A minibinder against an SRPBCC family protein

The target is an SRPBCC family protein, with the sequence: MATTHRDMPCGSGAVSEVLADGWLFGLWVVGSSRIRDVDAGWPAEGAKIHHSFGVWPLLIDDVTECLGWQPDQRIELLARGWPAGEASVVLTIEDRAAGCRVTIVEDAVKGPGTLVPRPLRSAMLHWRNVESLRRLEYLAVGQAARPTVHHRSSHSLDEGPAEREEKS

The starting binder is: DEEERRRIKFELTVLFNELYRAIGDLGFDMQFYFGLPDKLFYVWARDSIEYHAKKYADNPEIQKILARLREVLEEYKKTL

Structure prediction before any mutation:
């Protein structure tokens, strides 16, 4: 289990907007590369991001599922990736006087990742999540400076999802 | 200095992600390109901007993204 946090100079709403846009997932989550599809209900409980993990060209296609969503406060994820197994990820956002603090708690719950010695596994997860939070801050600060324009302001339908069709 | 270069490199990858979403190309692998050595990333980014500028010359939304990419790329160049 690894716990990583970062103080950010933006409001919790800015972070929450990034989390709510599943198409940004590959930009901030280290290890997630291509976003193949995002369920229309993301981040509603049960909704999934269909993405690729790994290093090109050795990519594994699988899903990350949202297990719980509390806007501006919390998201709980189950990341899957054969043969890497499953990982539990809980991201929380706490208001601070000068912005917010974002915390990731992550642990491997299934598969060969549990065979990595615990000190090394915890260090690797921590380093990955330090970088992921740094990228998340870059996105959230950009969001606070400008509204979400890349998918919500498109010429698409009223429901907002001119979402990617699953053209696989 | 290195942190500033890194922040600008990340901003370029965010803008490329916006570009690829606008053109409907799901093949952008942020992890691969962000991981390139900085000078290789610059060359790839410069050439990619020119390629898409020609291909989508008649698309004002895409040209707007490319204009921002050019601005940020110039800032990135100064850090190399």
């Amino acid at each position: 289990m690894a716990t990583t946090h970062r103080d950010m100079p933006c409001g919790s709403g800015a972070v929450s907007e990034v989390l709510a846009d599943g198409w940004l997932f590959g930009l901030w989550v280290v290890g997630s590369s291509r976003i193949r599809d995002v369920d229309a209900g993301w981040p509603a409980e049960g909704a999934k991001i269909h993405h690729s993990f790994g290093v090109w060209p050795l990519l594994i296609d699988d899903v990350t599922e949202c297990l719980g969503w509390q806007p501006d406060q919390r998201i709980e994820l189950l990341a899957r990736g054969w043969p890497a197994g499953e990982a539990s990820v809980v991201l929380t956002i706490e208001d601070r006087a000068a912005g917010c603090r974002v915390t990731i708690v992550e642990d491997a719950v299934k598969g060969p990742g549990t065979l990595v010695p615990r000190p090394l596994r915890s260090a690797m997860l921590h380093w990955r999540n330090v970088e992921s939070l740094r990228r998340l801050e870059y996105l959230a600060v950009g969001q606070a400076a400008r509204p979400t324009v890349h998918h919500r302001s498109s010429h698409s339908l009223d429901e907002g999802p001119a979402e990617r069709e699953e053209k696989s | 200095d290195e942190e500033e270069r890194r922040r600008i490199k990340f901003e370029l990858t965010v803008l490329f992600n916006e570009l690829y979403r606008a053109i409907g190309d799901l093949g952008f692998d942020m992890q691969f390109y962000f991981g390139l050595p900085d000078k290789l990333f610059y060359v790839w980014a410069r050439d990619s901007i020119e390629y898409h500028a020609k291909k989508y010359a008649d698309n004002p939304e895409i040209q707007k993204i490319l204009a921002r990419l050019r601005e940020v790329l110039e800032e990135y160049k100064k850090t190399l």

All structures and binding outcomes here are computed by a model, and none has been measured.

The first variant is p.Phe10Met. Phe10, in the binder's first helix, packs against target Leu27, Arg135, Tyr138 and Leu139. Predicted affinity rises, and the variant becomes the current lead. Met10 keeps the same partners, while the binder shifts, bringing its Arg6 onto target Tyr138 and its Thr13 onto Leu27. A flexible hydrophobic chain probably fits this site better than a rigid ring.

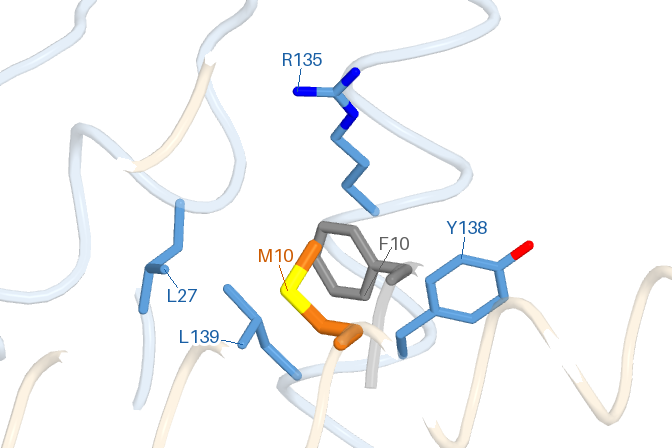
The p.Phe10Met change among target Leu27, Arg135, Tyr138 and Leu139, with the old side chain gray, the new one orange and target residues blue. In every panel, a dashed line is a polar contact in that particular model; only those that persist from model to model count as bonds in the text.

In p.Leu15Tyr/p.Arg21Val, Leu15 has no lasting target contact, whereas Arg21 lies against target Trp23. The predicted effect is neutral, so the lead stands. Tyr15 only grazes target Arg146, and the short Val21 no longer reaches Trp23. That contact may be dispensable, or offset as the binder shifts and its Asn17 meets target Leu27.

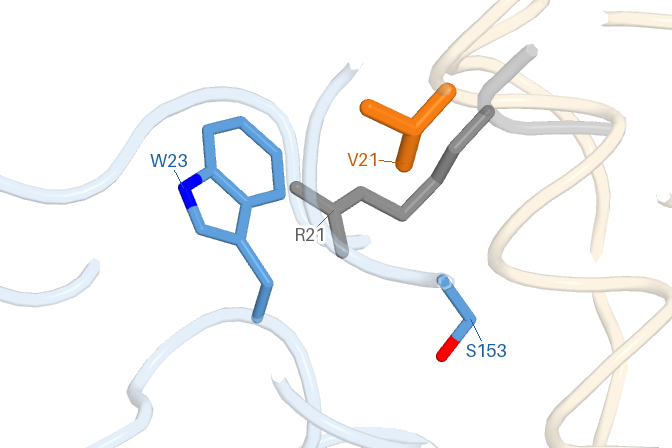
The p.Arg21Val change, with target Trp23 and Ser153.

The change p.Arg7Ile replaces a first-helix arginine that rests on target Tyr138. It is computed to be unfavorable and is dropped. Ile7 still touches the ring, but the binder moves and its Glu3 loses a salt bridge to target Arg134. The branched side chain may seat the helix less well than a long, flexible one.

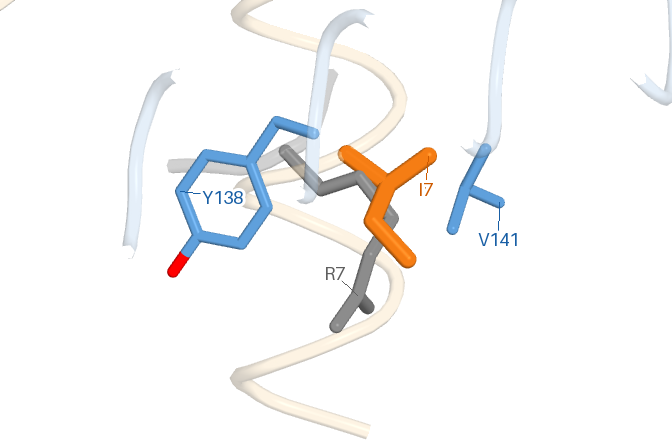
The p.Arg7Ile change, with target Tyr138 and Val141.

The variant p.Glu3Met/p.Glu18Ser removes two acids from the first helix. Glu3 pairs with target Arg134 and hydrogen-bonds to Tyr138, while Glu18 has no regular partner in the current lead. Predicted affinity falls sharply, and the model cannot place the binder reliably. Losing the polar bonds at position 3 is a plausible cause, although the changes are not separated.

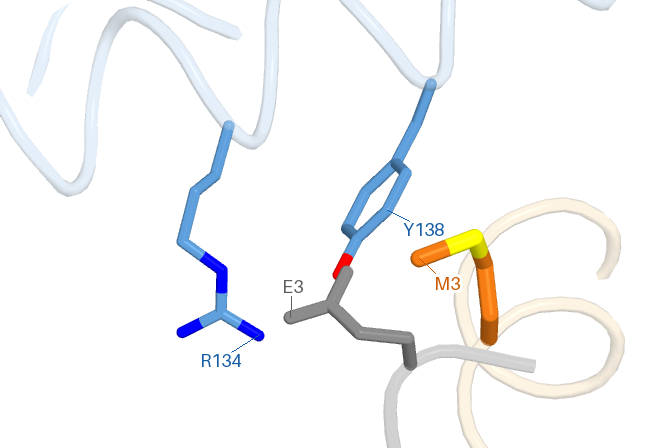
The p.Glu3Met change, with target Arg134 and Tyr138.

In p.Val14Met/p.Leu26His, Val14 packs against target Leu27, and Leu26, in the loop after the first helix, brushes target Trp23, Arg34, Ile35 and Arg36. Predicted binding stays about level, and neither change is kept. Met14 preserves the Leu27 contact and His26 settles against Trp23, suggesting some latitude in shape at both positions.

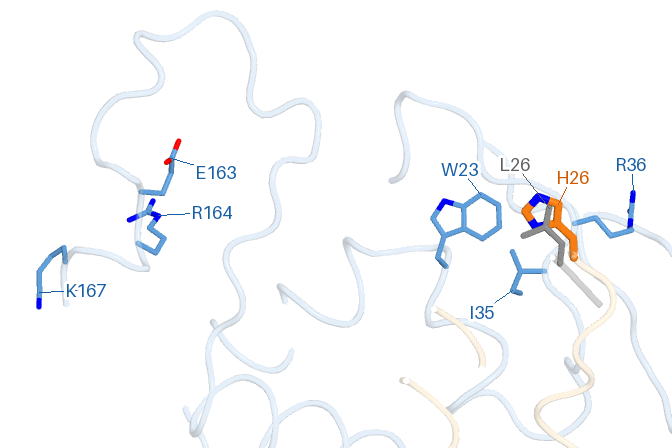
The p.Leu26His change, with target residues including Trp23, Ile35 and Arg36.

The variant p.Glu3Leu/p.Phe34Tyr alters Glu3, the partner of target Arg134 and Tyr138, along with Phe34, which lies on target Arg135 from the second helix. The modelled interface deteriorates severely, leaving no trustworthy pose. Leucine cannot make the polar bonds of glutamate, and the added hydroxyl at position 34 may be hard to accommodate. Either could be responsible.

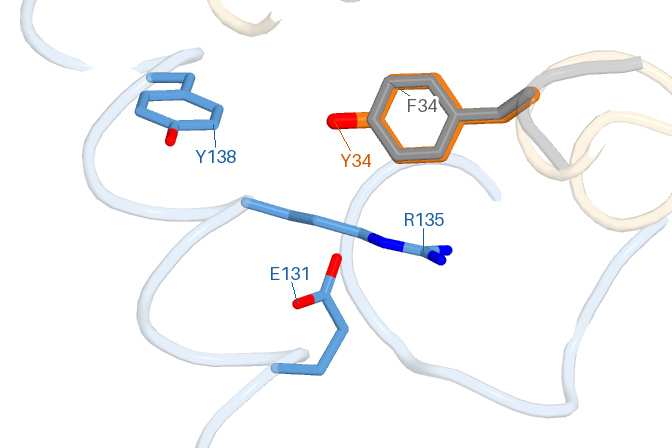
The p.Phe34Tyr change, with target Glu131, Arg135 and Tyr138.

With p.Phe34Leu, the ring against target Arg135 is replaced on its own. This is predicted to impair binding greatly, and no dependable placement emerges. Hydrophobicity alone is evidently insufficient here. A flat aromatic face probably suits the arginine, whose charged group can interact with a ring in a way that it cannot with leucine.

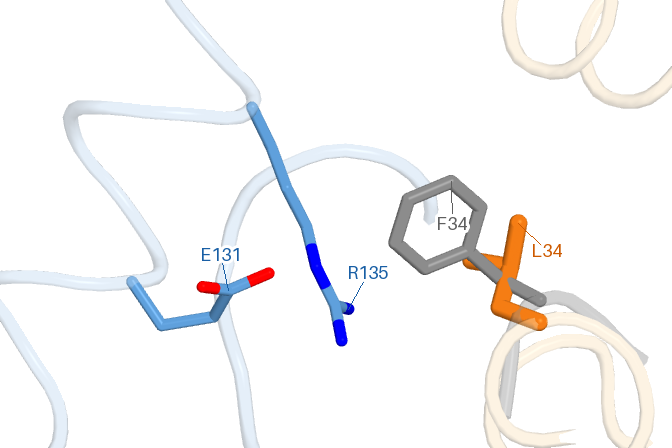
The p.Phe34Leu change, with target Glu131 and Arg135.

The variant p.Gly35Glu/p.Arg68Glu puts acids in the second and fourth helices, where neither old residue holds a steady target contact. The predicted effect is positive, and this becomes the current lead. Glu35 forms a salt bridge with target Arg135, which gives up its hydrogen bond to binder Gln31, and Glu68 skims target Thr148 and Val149. Better charge matching with an arginine-rich surface is a likely reason, though the credit cannot be divided.

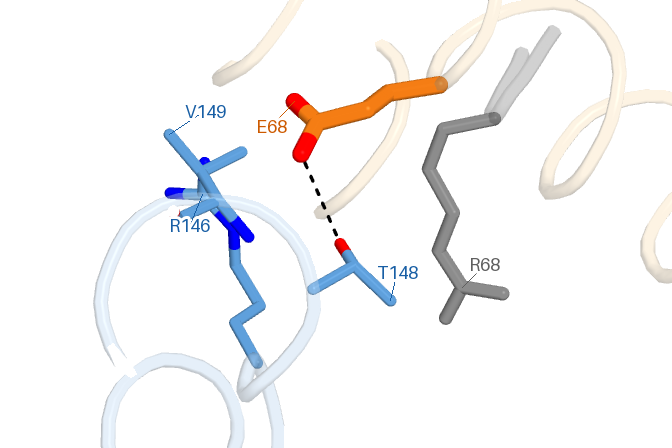
The p.Arg68Glu change, with target Arg146, Thr148 and Val149.

In p.Val14Ala/p.Phe34Leu, smaller side chains replace Val14, on target Leu27, and Phe34, on target Arg135. The pair is computed to be highly unfavorable, with no reliable bound arrangement. Since p.Phe34Leu was already damaging alone, this says little about alanine at position 14. It does suggest that the new salt bridge cannot substitute for the ring.

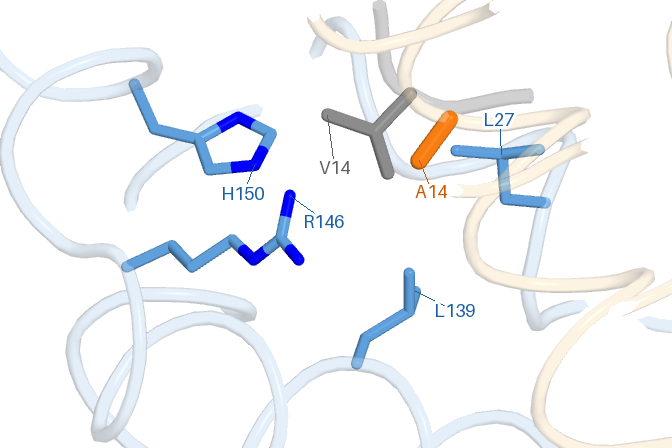
The p.Val14Ala change, with target Leu27, Leu139, Arg146 and His150.

The change p.Glu11Asn neutralizes a first-helix residue that leans on target Arg146. Predicted affinity is essentially unchanged, and the lead is retained. Asn11 makes only glancing contact with target Gly142, so the Arg146 contact probably contributes little.

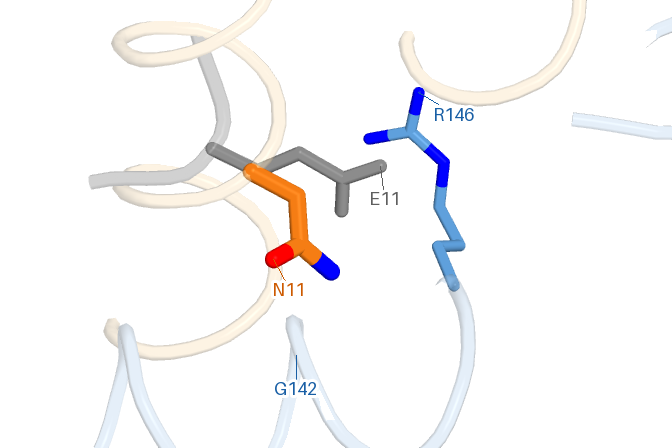
The p.Glu11Asn change, with target Gly142 and Arg146.

In p.Glu3Tyr/p.Ala22Leu, Glu3 bridges to target Arg134 and both hydrogen-bonds and packs with Tyr138, while Ala22 has no steady partner. The modelled interface improves, and both changes enter the lead. Tyr3 hydrogen-bonds to target Glu137 and packs against it and Tyr138, the binder shifts, and its Phe34 also reaches Tyr138. Leu22 stays clear of the target, so Tyr3 is the likelier contributor. Unlike methionine or leucine, tyrosine offers a polar group as well as packing surface, which may make the salt bridge unnecessary.

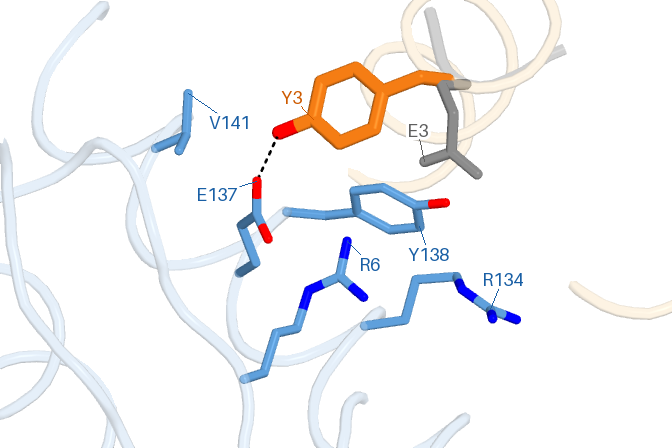
The p.Glu3Tyr change, with target residues including Arg134, Glu137 and Tyr138.

The variant p.Arg6Met/p.Met10Ser alters neighboring turns of the first helix. Binder Arg6 pairs with target Glu131 and hydrogen-bonds and packs with Tyr138, despite the nearby positive charges of Arg134 and Arg135. Met10 sits among target Leu27, Arg135, Tyr138 and Leu139. Predicted affinity falls steeply, and the binder's position becomes uncertain. Removing a salt bridge and vacating a largely hydrophobic site could each explain this.

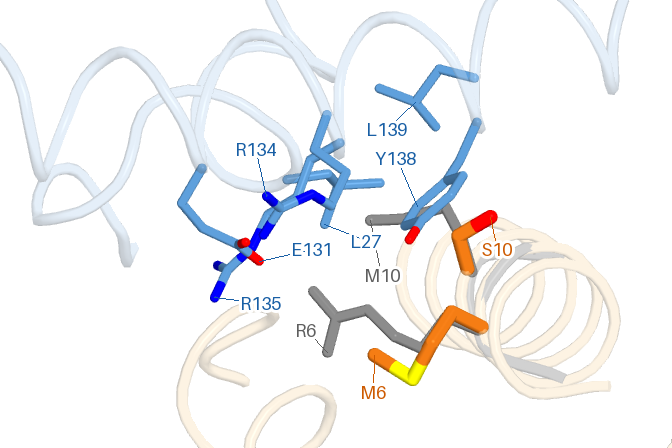
The p.Arg6Met/p.Met10Ser variant laid onto the earlier design's pose, with target residues including Leu27, Glu131, Arg135 and Tyr138.

In p.Met30Gly/p.Glu61Arg, Met30 of the second helix packs against target Leu27, and Glu61 of the fourth has no lasting target contact. The pair is predicted to improve binding and becomes the current lead. Gly30 scarcely reaches Leu27, and Arg61 finds no partner. The contacts do not explain the gain.

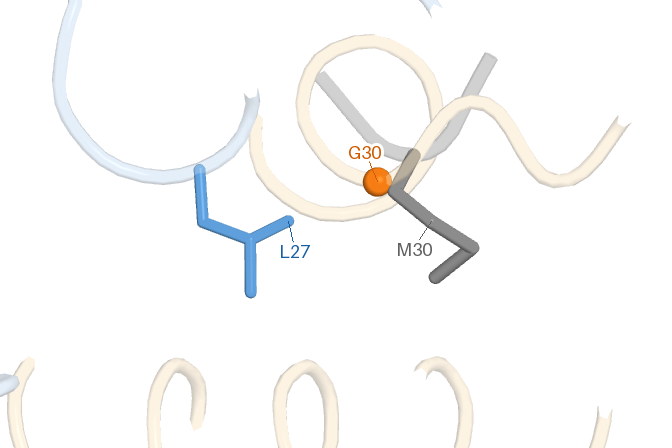
The p.Met30Gly change, with target Leu27.

The variant p.Leu15Asn/p.Gln31Phe pairs a position lacking steady contact with a closely engaged one. Gln31, in the second helix, hydrogen-bonds to the backbone of target Gly26, Val29, Gly31 and Ser32, and also to Arg135. The predicted effect is strongly negative. Asn15 remains unengaged, and Phe31 packs against target Val30 and Arg135 without any of those bonds, as the binder shifts. This stretch of target backbone probably needs a partner that donates and accepts hydrogen bonds.

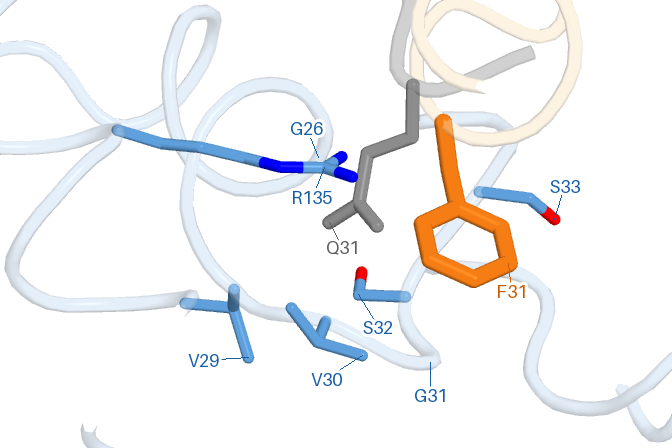
The p.Gln31Phe change, with target Gly26, Val29 to Ser33, and Arg135.

In p.Glu11Asn/p.Lys39Arg, neither Glu11 nor the third-helix Lys39 has a regular target contact in the current lead. The modelled interface is about as good as before, so the lead stays. Asn11 brushes target Arg146 and Arg39 gains no partner, as fits positions outside the main interface.

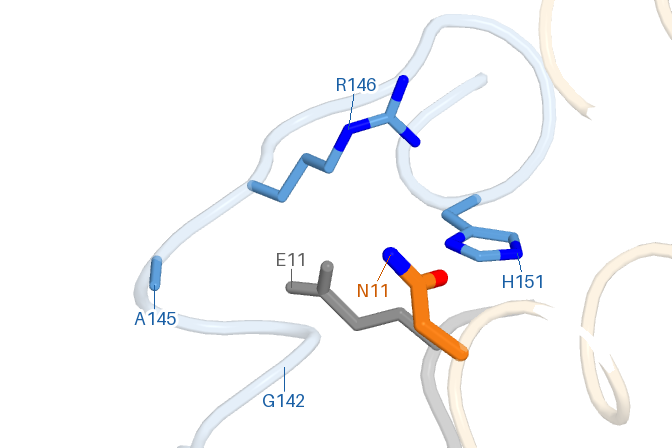
The p.Glu11Asn change, with target Gly142, Ala145, Arg146 and His151.

The variant p.Gln31Leu/p.Glu35Thr replaces both the glutamine bonded to the target backbone and the glutamate paired with target Arg135. It is predicted to impair binding severely. The pose moves, Leu31 merely packs against target Val30 and Arg135, and Thr35 hardly reaches that arginine. The losses are confounded, but a nonpolar residue at position 31 again accompanies a large decline.

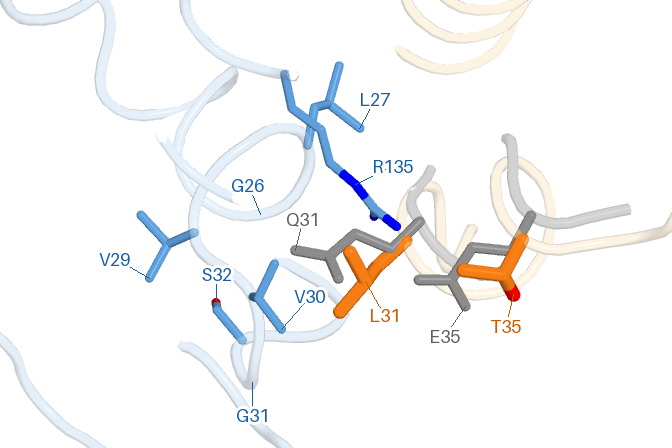
The p.Gln31Leu/p.Glu35Thr changes, with target Gly26, Leu27, Val29 to Ser32, and Arg135.

With p.Met10Phe/p.Glu68Arg, two starting residues return. Met10 contacts target Leu27, Arg135, Tyr138 and Leu139, while Glu68 now has no steady partner. Predicted affinity falls by a wide margin. Phe10 touches the same residues, but the binder shifts, losing the packing of its Arg6 on target Tyr138 and the bonds or contacts of its Asn17 and Leu26 with Trp23. This fits the earlier preference for methionine, although the positive charge of Arg68 may also count.

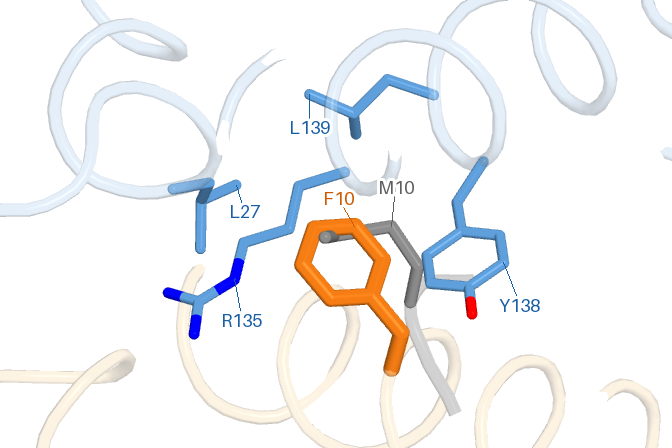
The p.Met10Phe change, with target Leu27, Arg135, Tyr138 and Leu139.

In p.Asn17Trp/p.Glu18Asp, Asn17 hydrogen-bonds to the backbone of target Trp23 and packs against Leu27, while Glu18 lacks a steady contact. The pair is computed to be unfavorable and is set aside. Trp17 packs on Trp23 without the hydrogen bond, and the shifted binder meets target Val149, His150 and Leu157. These new contacts apparently do not repay what the smaller amide provided.

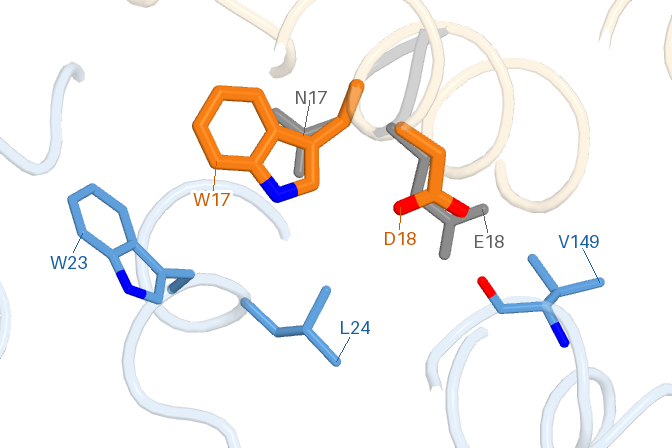
The p.Asn17Trp/p.Glu18Asp changes, with the old binder laid onto the new pose beside target Trp23, Leu24 and Val149.

The best design overall carries p.Glu3Tyr/p.Phe10Met/p.Ala22Leu/p.Met30Gly/p.Gly35Glu/p.Glu61Arg/p.Arg68Glu. Its predicted binding is far better than that of the starting binder, and its interface is modelled with confidence.

Its sequence is: DEYERRRIKMELTVLFNELYRLIGDLGFDGQFYFELPDKLFYVWARDSIEYHAKKYADNPRIQKILAELREVLEEYKKTL

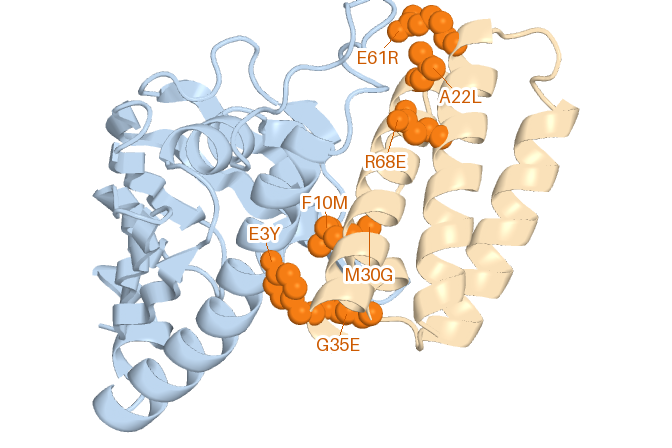
The final complex, with the target pale blue, the binder pale orange and side chains that differ from the start as orange spheres.

The predictions favor a binder that covers target Leu27, Arg135 and Tyr138 while satisfying the polar groups around them. In the first helix, the clearest preferences are flexible, hydrophobic methionine over phenylalanine at position 10, and arginine over isoleucine at position 7. The favored designs also keep Arg6 opposite target Glu131, a hydrogen-bonding side chain such as tyrosine at position 3, and a small amide at position 17 for the backbone of target Trp23.

In the second helix, the predictions favor glutamine at position 31 for the backbone between target Gly26 and Ser32, with phenylalanine at 34 and glutamate at 35 engaging target Arg135. Apart from position 34, these assignments rest on paired changes and are less certain. Binder positions 11, 15, 21 and 39 appear tolerant, and position 30 needs no bulk. The changes to avoid, on these predictions, are leucine in place of the ring at 34, a small polar residue at 10, and purely nonpolar side chains at 3, 6 or 31.